# Fitting a nanobody to thiopurine S-methyltransferase

This site on a Myxococcota thiopurine S-methyltransferase mixes leucines and prolines with charged side chains and exposed backbone. A binder has to cover the nonpolar surfaces while giving nearby polar groups partners to replace the water they lose.

Target sequence: MQPDFWKSRWAEGKIGFHEGRPNESLVAHFEVLREARRVFVPLCGKSEDLAYLASQGLEVVGVELVEDAVKAFFAEHGLDAQVTKKGVLTAYRAAGITIFAGDFFAVTPTDVGEVDAFYDRAALIALPPVLREKYVAHVKALAKRGLLITLEYPQEQLDGPPFAVMKDEVQKHYPGAKELGQNKATGPRLEPLGAVERVYAVG

Starting nanobody: QVQLVESGGGLVQAGGSLRLSCAASGSPLSKYVSGWYRQAPGKQRELVAAIDLGGELRYADSVKGRFTLSRDNAKNTVYLQMNSLKPEDTAVYYCNVFRSGDYWGQGTQVTVSS

In silico complex, binder last:
Amino acid sequence: MQPDFWKSRWAEGKIGFHEGRPNESLVAHFEVLREARRVFVPLCGKSEDLAYLASQGLEVVGVELVEDAVKAFFAEHGLDAQVTKKGVLTAYRAAGITIFAGDFFAVTPTDVGEVDAFYDRAALIALPPVLREKYVAHVKALAKRGLLITLEYPQEQLDGPPFAVMKDEVQKHYPGAKELGQNKATGPRLEPLGAVERVYAVG
Amino acid sequence: QVQLVESGGGLVQAGGSLRLSCAASGSPLSKYVSGWYRQAPGKQRELVAAIDLGGELRYADSVKGRFTLSRDNAKNTVYLQMNSLKPEDTAVYYCNVFRSGDYWGQGTQVTVSS
């Protein structure tokens, strides 16, 4: 019997210790993703959100350009990832999480497989405006619905990244996006701005 | 580039007051979001108070009503008036400004004894 490795770490408070806590809005709105079997996480870094998603029973497929961040994620969780070359990408897999190290735009539907949803946090808002349309088009090619978390603040207050992505821009990218909630954004740069984190179901 | 110099820290008895100053050089403070952060031993750095480009003030819940942030543009200085100090306010206090860059002072120790 292999009880879920991530469930145990979540129950013991081990998720979030190495790079912070899972995102509060993800935890609060996980129901949007509950019926998914397999979730795609673009520009994931070594985010503890990956571990949280896995702890809830989902297969997780992430993409991260910085290979050292991918290695750090598995090492910090005490996992020996299986490493496989996939053309210009390198796949790291352990414990129900696969992270492709490489260029997000090089990832194909064949690479990620059949995903039921995507989780976009710290990805769309990491991109300057000129890249967002191309990014969103690529995400839509990989998954048809998802949970999106954005930031709102007057853009003149902070040059970014992270950038502000306001409600009308979200509707432009994802027509029919449904607002699920908001929270005060946390962190040393966002709290001084009174920034708002906003959560959407898209697709 | 912006240089920040904090002053005004020290040892004070509970219930007392201190006034922290952060003098900036290299650029006007009015072009940045400015604030004070603190870090107690073994804890994460946290926001204490900030003033944004529009002049709106924000305070951590733990200090509301006791601390007052102000900015003097003529002196290019931001202040933190700390009243009714408690032992849990003991920390290193850091001045920070940001917008296109992110600049920190070296910190000033505030110690509140009972």

All structures here are computed, and each change in binding is a model's assessment of the predicted interface rather than a measurement. Numbering runs sequentially along each chain, without an antibody scheme.

Initially, binder Phe98 in CDR3 lies against target Leu158, Arg189, Pro192 and Leu193. Binder Tyr37, Leu47 and Ala50 cover target Pro188, Glu191 and Pro192 between them, while CDR2 and CDR3 add hydrogen bonds. Each variant is built on the parent sequence, meaning the best design so far.

## 1. S34A

Binder Ser34, in CDR1, has no stable contact with the target. The S34A variant should bind about as well as the parent sequence. Alanine makes no lasting contact either, which probably explains the tie. The parent sequence is unchanged.

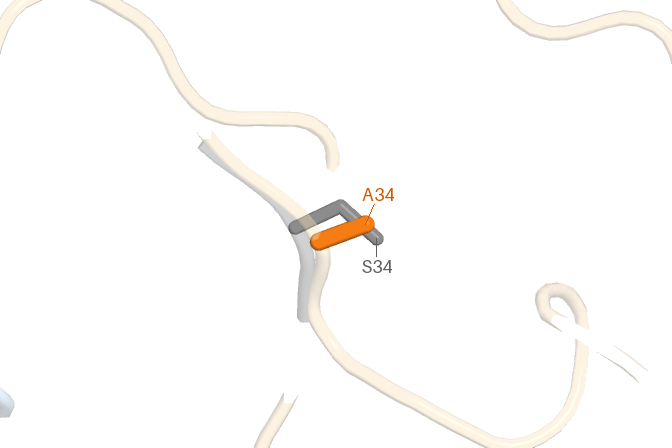
S34A, with no target residue near enough to draw; close-ups show old side chains gray, new ones orange and target residues blue. Here and below, any dashes link polar atoms that lie close in one sampled model; the text counts only contacts that most of the models share.

## 2. D52R, E56S, R99K

In CDR2, Asp52 rests against target Gln157, while Glu56 has no regular partner. Arg99, in CDR3, hydrogen-bonds to the target backbone at Glu156 and Asp159. In this variant, predicted binding is far weaker than in the parent sequence. No reliable pose emerges, so the cause is unclear, and the replacements are dropped.

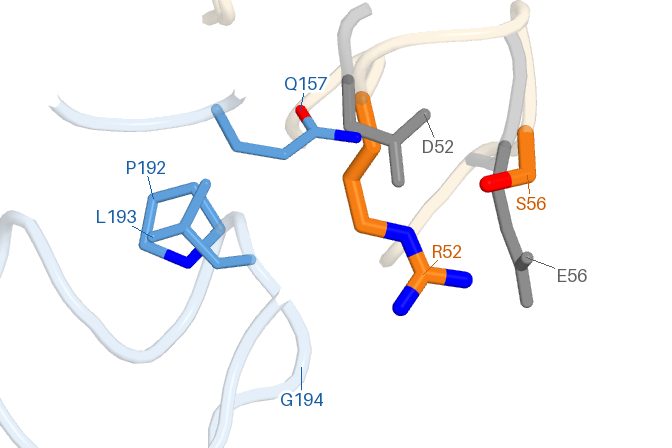
D52R and E56S overlaid on the parent pose, near target Gln157, Pro192 and Leu193.

## 3. R99K, S100D, D102T

Within CDR3, Arg99 holds the target backbone, Ser100 grazes target Asp159, and Asp102 forms a salt bridge with target Arg189. With these replacements, predicted affinity falls sharply. The rejected variant cannot be placed reliably. Losing the salt bridge and putting an acid beside Asp159 could both contribute.

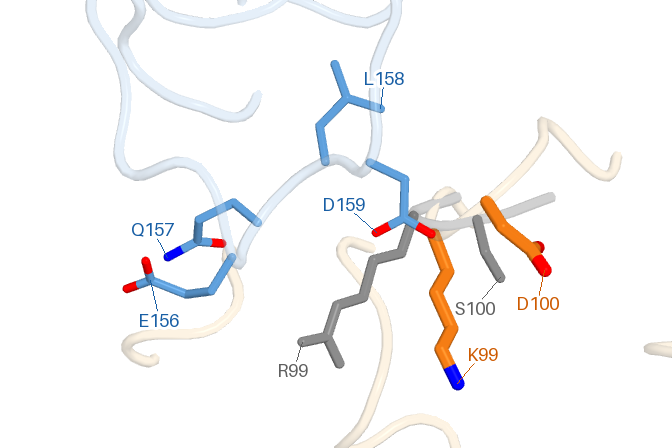
R99K and S100D overlaid on the parent pose, near target Glu156 through Asp159.

## 4. D52R

This time the replacement of binder Asp52, which touches target Gln157, comes alone. Engineered into the parent sequence, D52R tightens predicted binding and is carried forward.

Arg52 lies against target Leu193. Binder Val33 shifts from Leu193 to Gln157, binder Arg58 trades Gly194 for packing against Pro192, and binder Arg99 gains a salt bridge with Asp159. Removing a negative charge may suit this acidic stretch of the target.

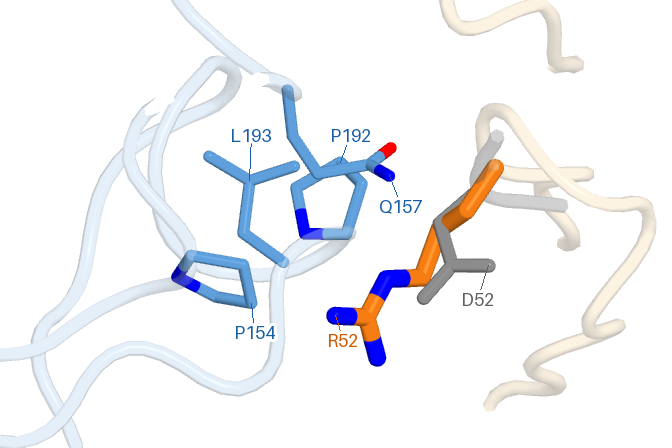
D52R with target Pro154, Gln157, Pro192 and Leu193.

## 5. S34A, E56S, R58K

Binder Ser34 and Glu56 lack stable target contacts, while Arg58 in CDR2 touches target Pro192 and hydrogen-bonds to its backbone. This variant should bind more tightly, and it becomes the parent sequence.

Ala34 and Ser56 remain unengaged, and Lys58 only brushes target Glu191 and Pro192. Binder Val33 takes over target Leu193 from Arg52, while binder Asp102 and Trp104 gain packing against Arg189 and Pro188, respectively. The benefit may come from this resettling, but no single replacement can be credited. Since D52R and E56S are now both accommodated, R99K becomes the main suspect in variant 2.

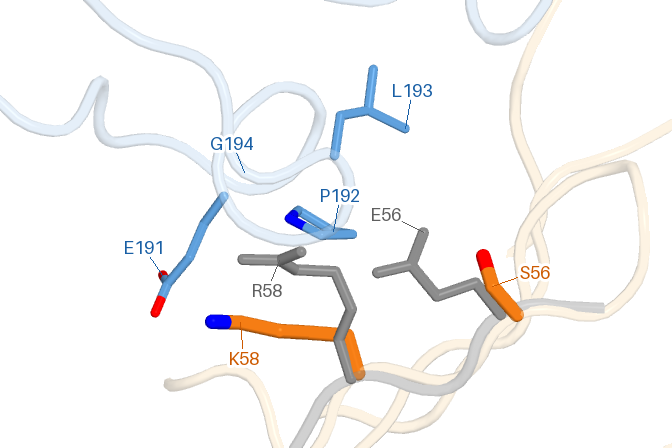
R58K and E56S with target Glu191 through Gly194.

## 6. F98E

Binder Phe98 sits among target Leu158, Arg189, Pro192 and Leu193. In the F98E variant, the modelled association is much weaker, so phenylalanine stays. There is no dependable pose. Although glutamate could pair with Arg189, burying a charge among leucines and proline probably costs too much.

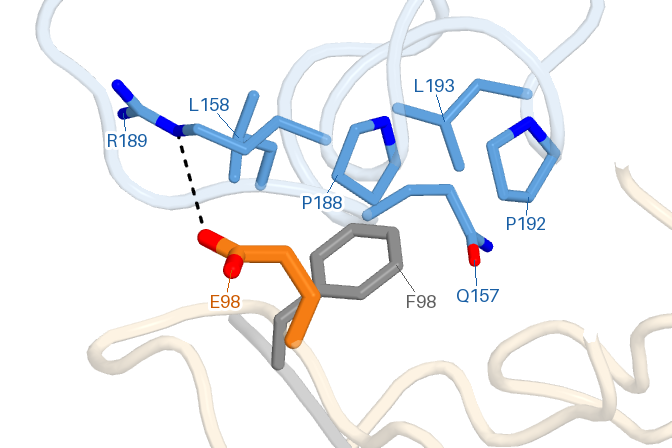
F98E with target Leu158, Arg189, Pro192 and Leu193.

## 7. V33I, F98W, S100D

Val33 in CDR1 touches target Gln157 and Leu193, Phe98 occupies the nonpolar patch, and Ser100 skims target Asp159. With these replacements, computed affinity drops steeply, and none is kept. The pose is uncertain, but two larger side chains may crowd Leu193, and the new aspartate may repel Asp159.

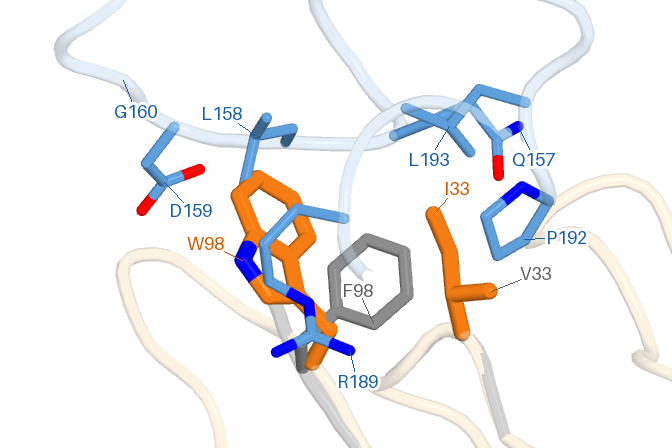
F98W and V33I overlaid on the parent pose, near target Gln157, Leu158 and Leu193.

## 8. N96Y, S100T, D102E

In CDR3, Asn96 has no lasting target contact, Ser100 just reaches target Asp159, and Asp102 lies against target Arg189. Together, these replacements tighten predicted binding, and all three enter the parent sequence.

Tyr96 now covers target Pro188 and Arg189, Thr100 hydrogen-bonds to Asp159, and Glu102 maintains contact with Arg189. Binder Tyr37 also gains contact with target Pro192. Aromatic rings pack well against proline and arginine, so both the ring and the new hydrogen bond plausibly help, though their effects are not separated.

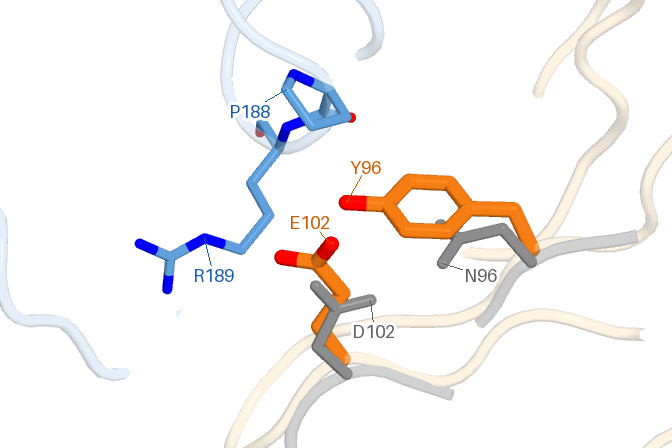
N96Y and D102E with target Pro188 and Arg189.

## 9. V33T, F98I, T100G

Binder Val33 and Phe98 share target Leu193, and Thr100 hydrogen-bonds to target Asp159. This variant should bind far less tightly than the parent sequence and is set aside.

Ile98 keeps Leu158 and Arg189 but loses Pro192 and Leu193, while Thr33 and Gly100 make only glancing contacts. Binder Tyr37 also loses its hydrogen bond to the Pro188 backbone. Thinner packing and lost hydrogen bonds probably add up.

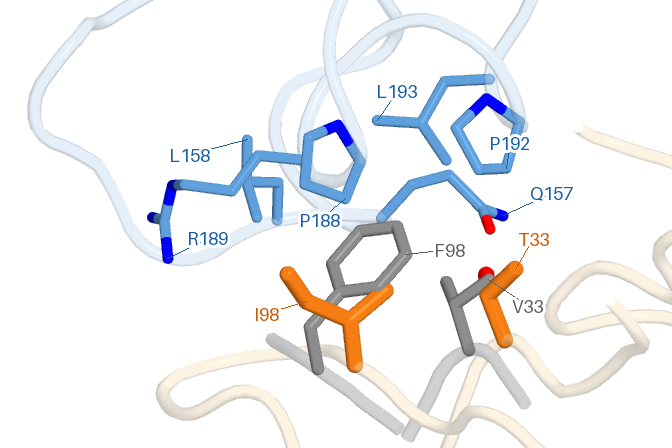
F98I and V33T with target Gln157, Leu158, Arg189 and Leu193.

## 10. R52K, L53P, F98D

In the parent sequence, Arg52 hydrogen-bonds to the backbone of target Pro192, Leu53 bonds through its own backbone to target Gln157, and Phe98 covers the nonpolar patch. In this variant, expected binding is far weaker, and the parent stands. No pose is trustworthy, but proline lacks a backbone hydrogen to donate, and aspartate probably suits the patch poorly.

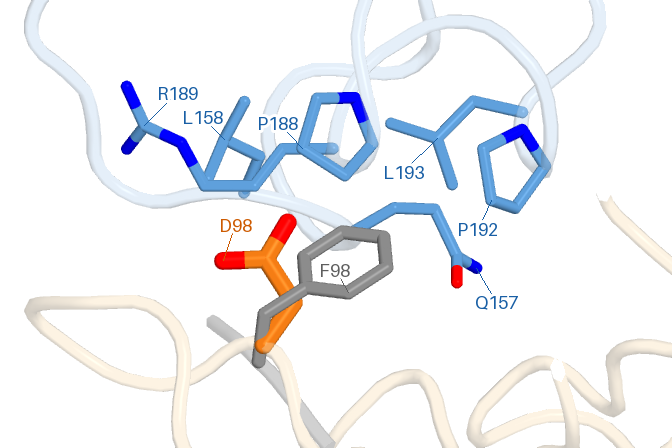
F98D overlaid on the parent pose, near target Leu158, Arg189 and Leu193.

## 11. A50V, F98V, R99Y

Binder Ala50 and Phe98 both touch target Pro192, while Arg99 engages target Glu156 and Asp159. With these replacements, predicted affinity falls greatly, and they are discarded. The binder's placement is unresolved. Tyrosine cannot keep the salt bridge, and valine may be too large at position 50 yet too small at 98.

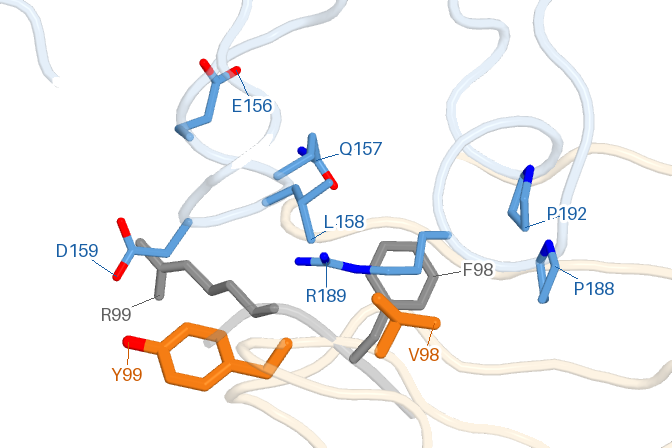
F98V and R99Y with target Glu156, Leu158, Asp159 and Pro192.

## 12. R52W, K58H, F98Y

Binder Arg52, Lys58 and Phe98 all meet target Pro192. Introduced together, these replacements greatly loosen modelled binding and are not retained. No convincing pose appears. The new rings may crowd the proline, or the tyrosine hydroxyl may lack a partner.

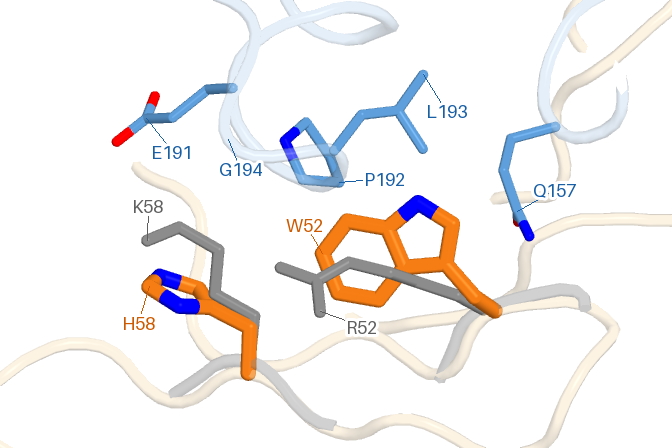
R52W and K58H overlaid on the parent pose, near target Glu191, Pro192 and Leu193.

## 13. R52N, Y96N, R99K

Binder Arg52 bonds to target Pro192, Tyr96 covers Pro188 and Arg189, and Arg99 pairs with Asp159. This variant should bind much less tightly and is rejected. Its geometry is uncertain, but the asparagines may fall short, and lysine keeps arginine's charge without its broad array of hydrogen-bond donors.

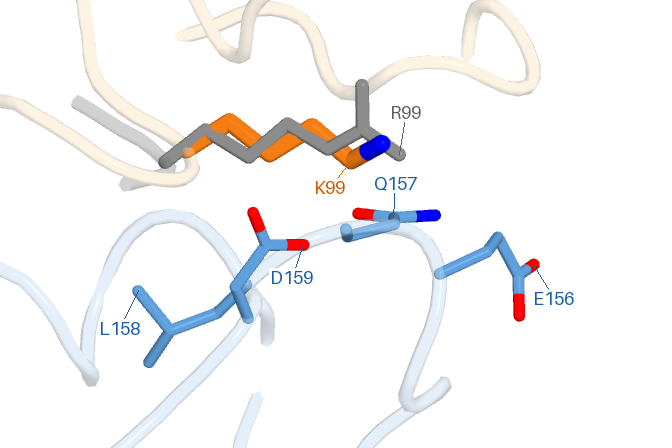
R99K with target Glu156 through Asp159.

## 14. V33I, R52A, F98G

Binder Val33 touches target Gln157 and Leu193, Arg52 holds the Pro192 backbone, and Phe98 spans the nonpolar patch. Here the computed association is far weaker, so the parent sequence remains.

Gly98 makes no stable contact, Ala52 only grazes the target, and binder Arg99 loses its backbone hydrogen bond with Asp159. Ile33 reaches target Leu158, Pro192 and Leu193, and binder Glu102 reaches Pro188, apparently without making up for these losses.

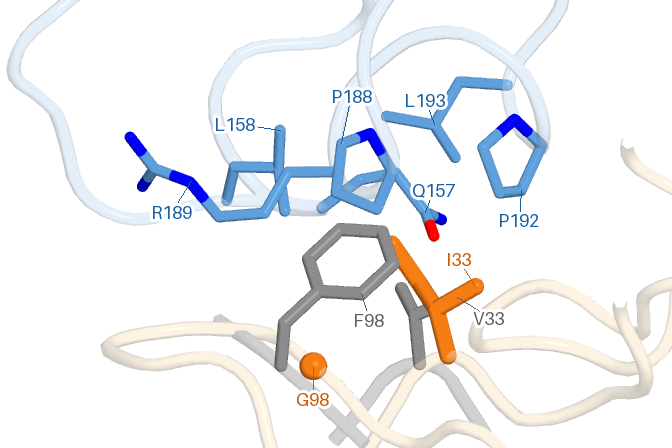
V33I and F98G with target Leu158, Pro192 and Leu193.

## 15. E102M

Binder Glu102 lies against target Arg189. With E102M, predicted affinity falls sharply, so glutamate stays. The nanobody adopts a different pose, with Met102 against target Ala54 and Ser55. This suggests that a negative charge near Arg189 helps select the original site.

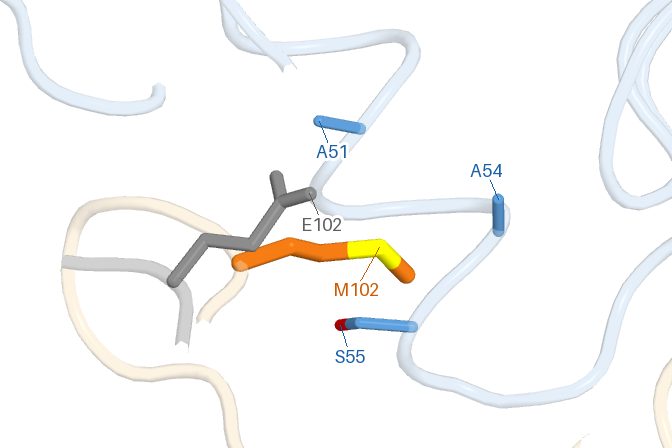
E102M with the parent overlaid on the variant's pose, near target Ala51, Ala54 and Ser55.

## 16. A50Q, R52Q, L53M

In CDR2, Ala50 and Arg52 contact target Pro192, and Leu53 rests on target Gln157. Built into the parent sequence, these replacements severely loosen predicted binding and are dropped. Without a reliable pose, contacts cannot explain the loss, though glutamine may not fit in alanine's space.

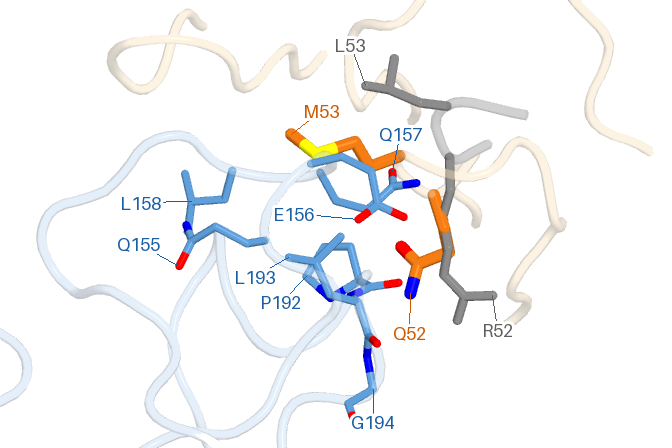
R52Q and L53M overlaid on the parent pose, near target Gln157, Pro192 and Leu193.

## 17. V33I, L53D, Y96D

Binder Val33 and Leu53 meet target Gln157, while Tyr96 covers target Pro188 and Arg189. This variant should bind far less tightly and is not kept. Its placement is uncertain, but exchanging two packing side chains for short acids probably sacrifices nonpolar contact.

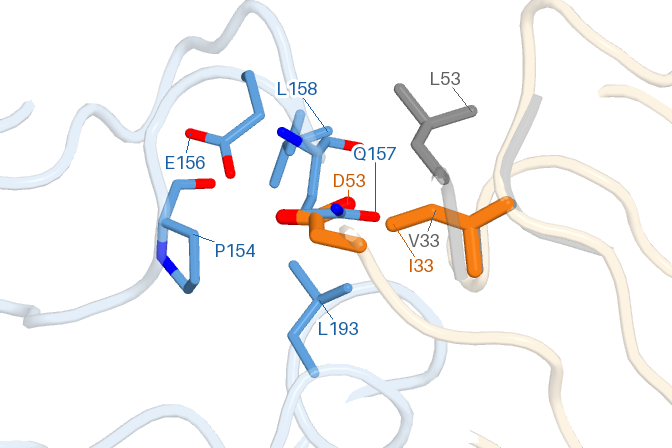
L53D and V33I overlaid on the parent pose, near target Glu156, Gln157 and Leu193.

## What the target wants from a binder

The best design is variant 8, which carries S34A, D52R, E56S, R58K, N96Y, S100T and D102E. It has a confidently modelled interface and is predicted to bind far better than the starting nanobody.

Final sequence: QVQLVESGGGLVQAGGSLRLSCAASGSPLSKYVAGWYRQAPGKQRELVAAIRLGGSLKYADSVKGRFTLSRDNAKNTVYLQMNSLKPEDTAVYYCYVFRTGEYWGQGTQVTVSS

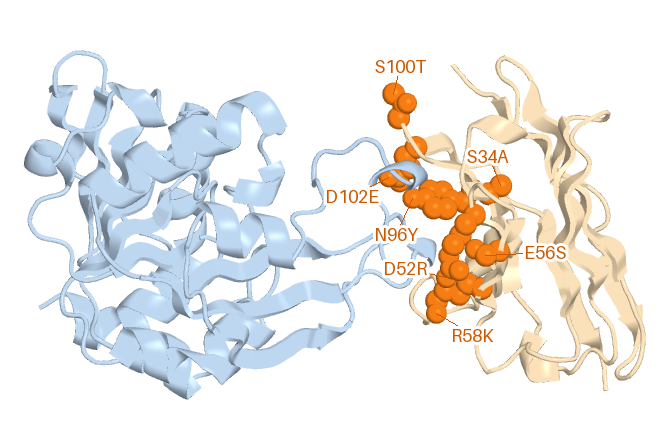
The final complex, with the target pale blue, the binder pale orange and side chains that differ from the start as orange spheres.

The predictions favor phenylalanine at binder position 98, bridging target Leu158, Arg189, Pro192 and Leu193. Every variant that replaces it fares far worse, although only F98E is tested alone. Around it, they favor compact Val33 and Ala50, with Tyr37, Leu47, Tyr96 and Trp104 covering the target's prolines.

At the polar rim, the preferred binder offers Arg52 to the Pro192 backbone, Leu53 to Gln157, Arg99 and Thr100 to Asp159, and an acid at position 102 to Arg189. The predictions argue against a negative charge at 98 or losing the one at 102. Less directly, because the evidence comes from combined replacements, they discourage lysine at 99, extra bulk at 33 or 50, and acids at 53, 96 or 100.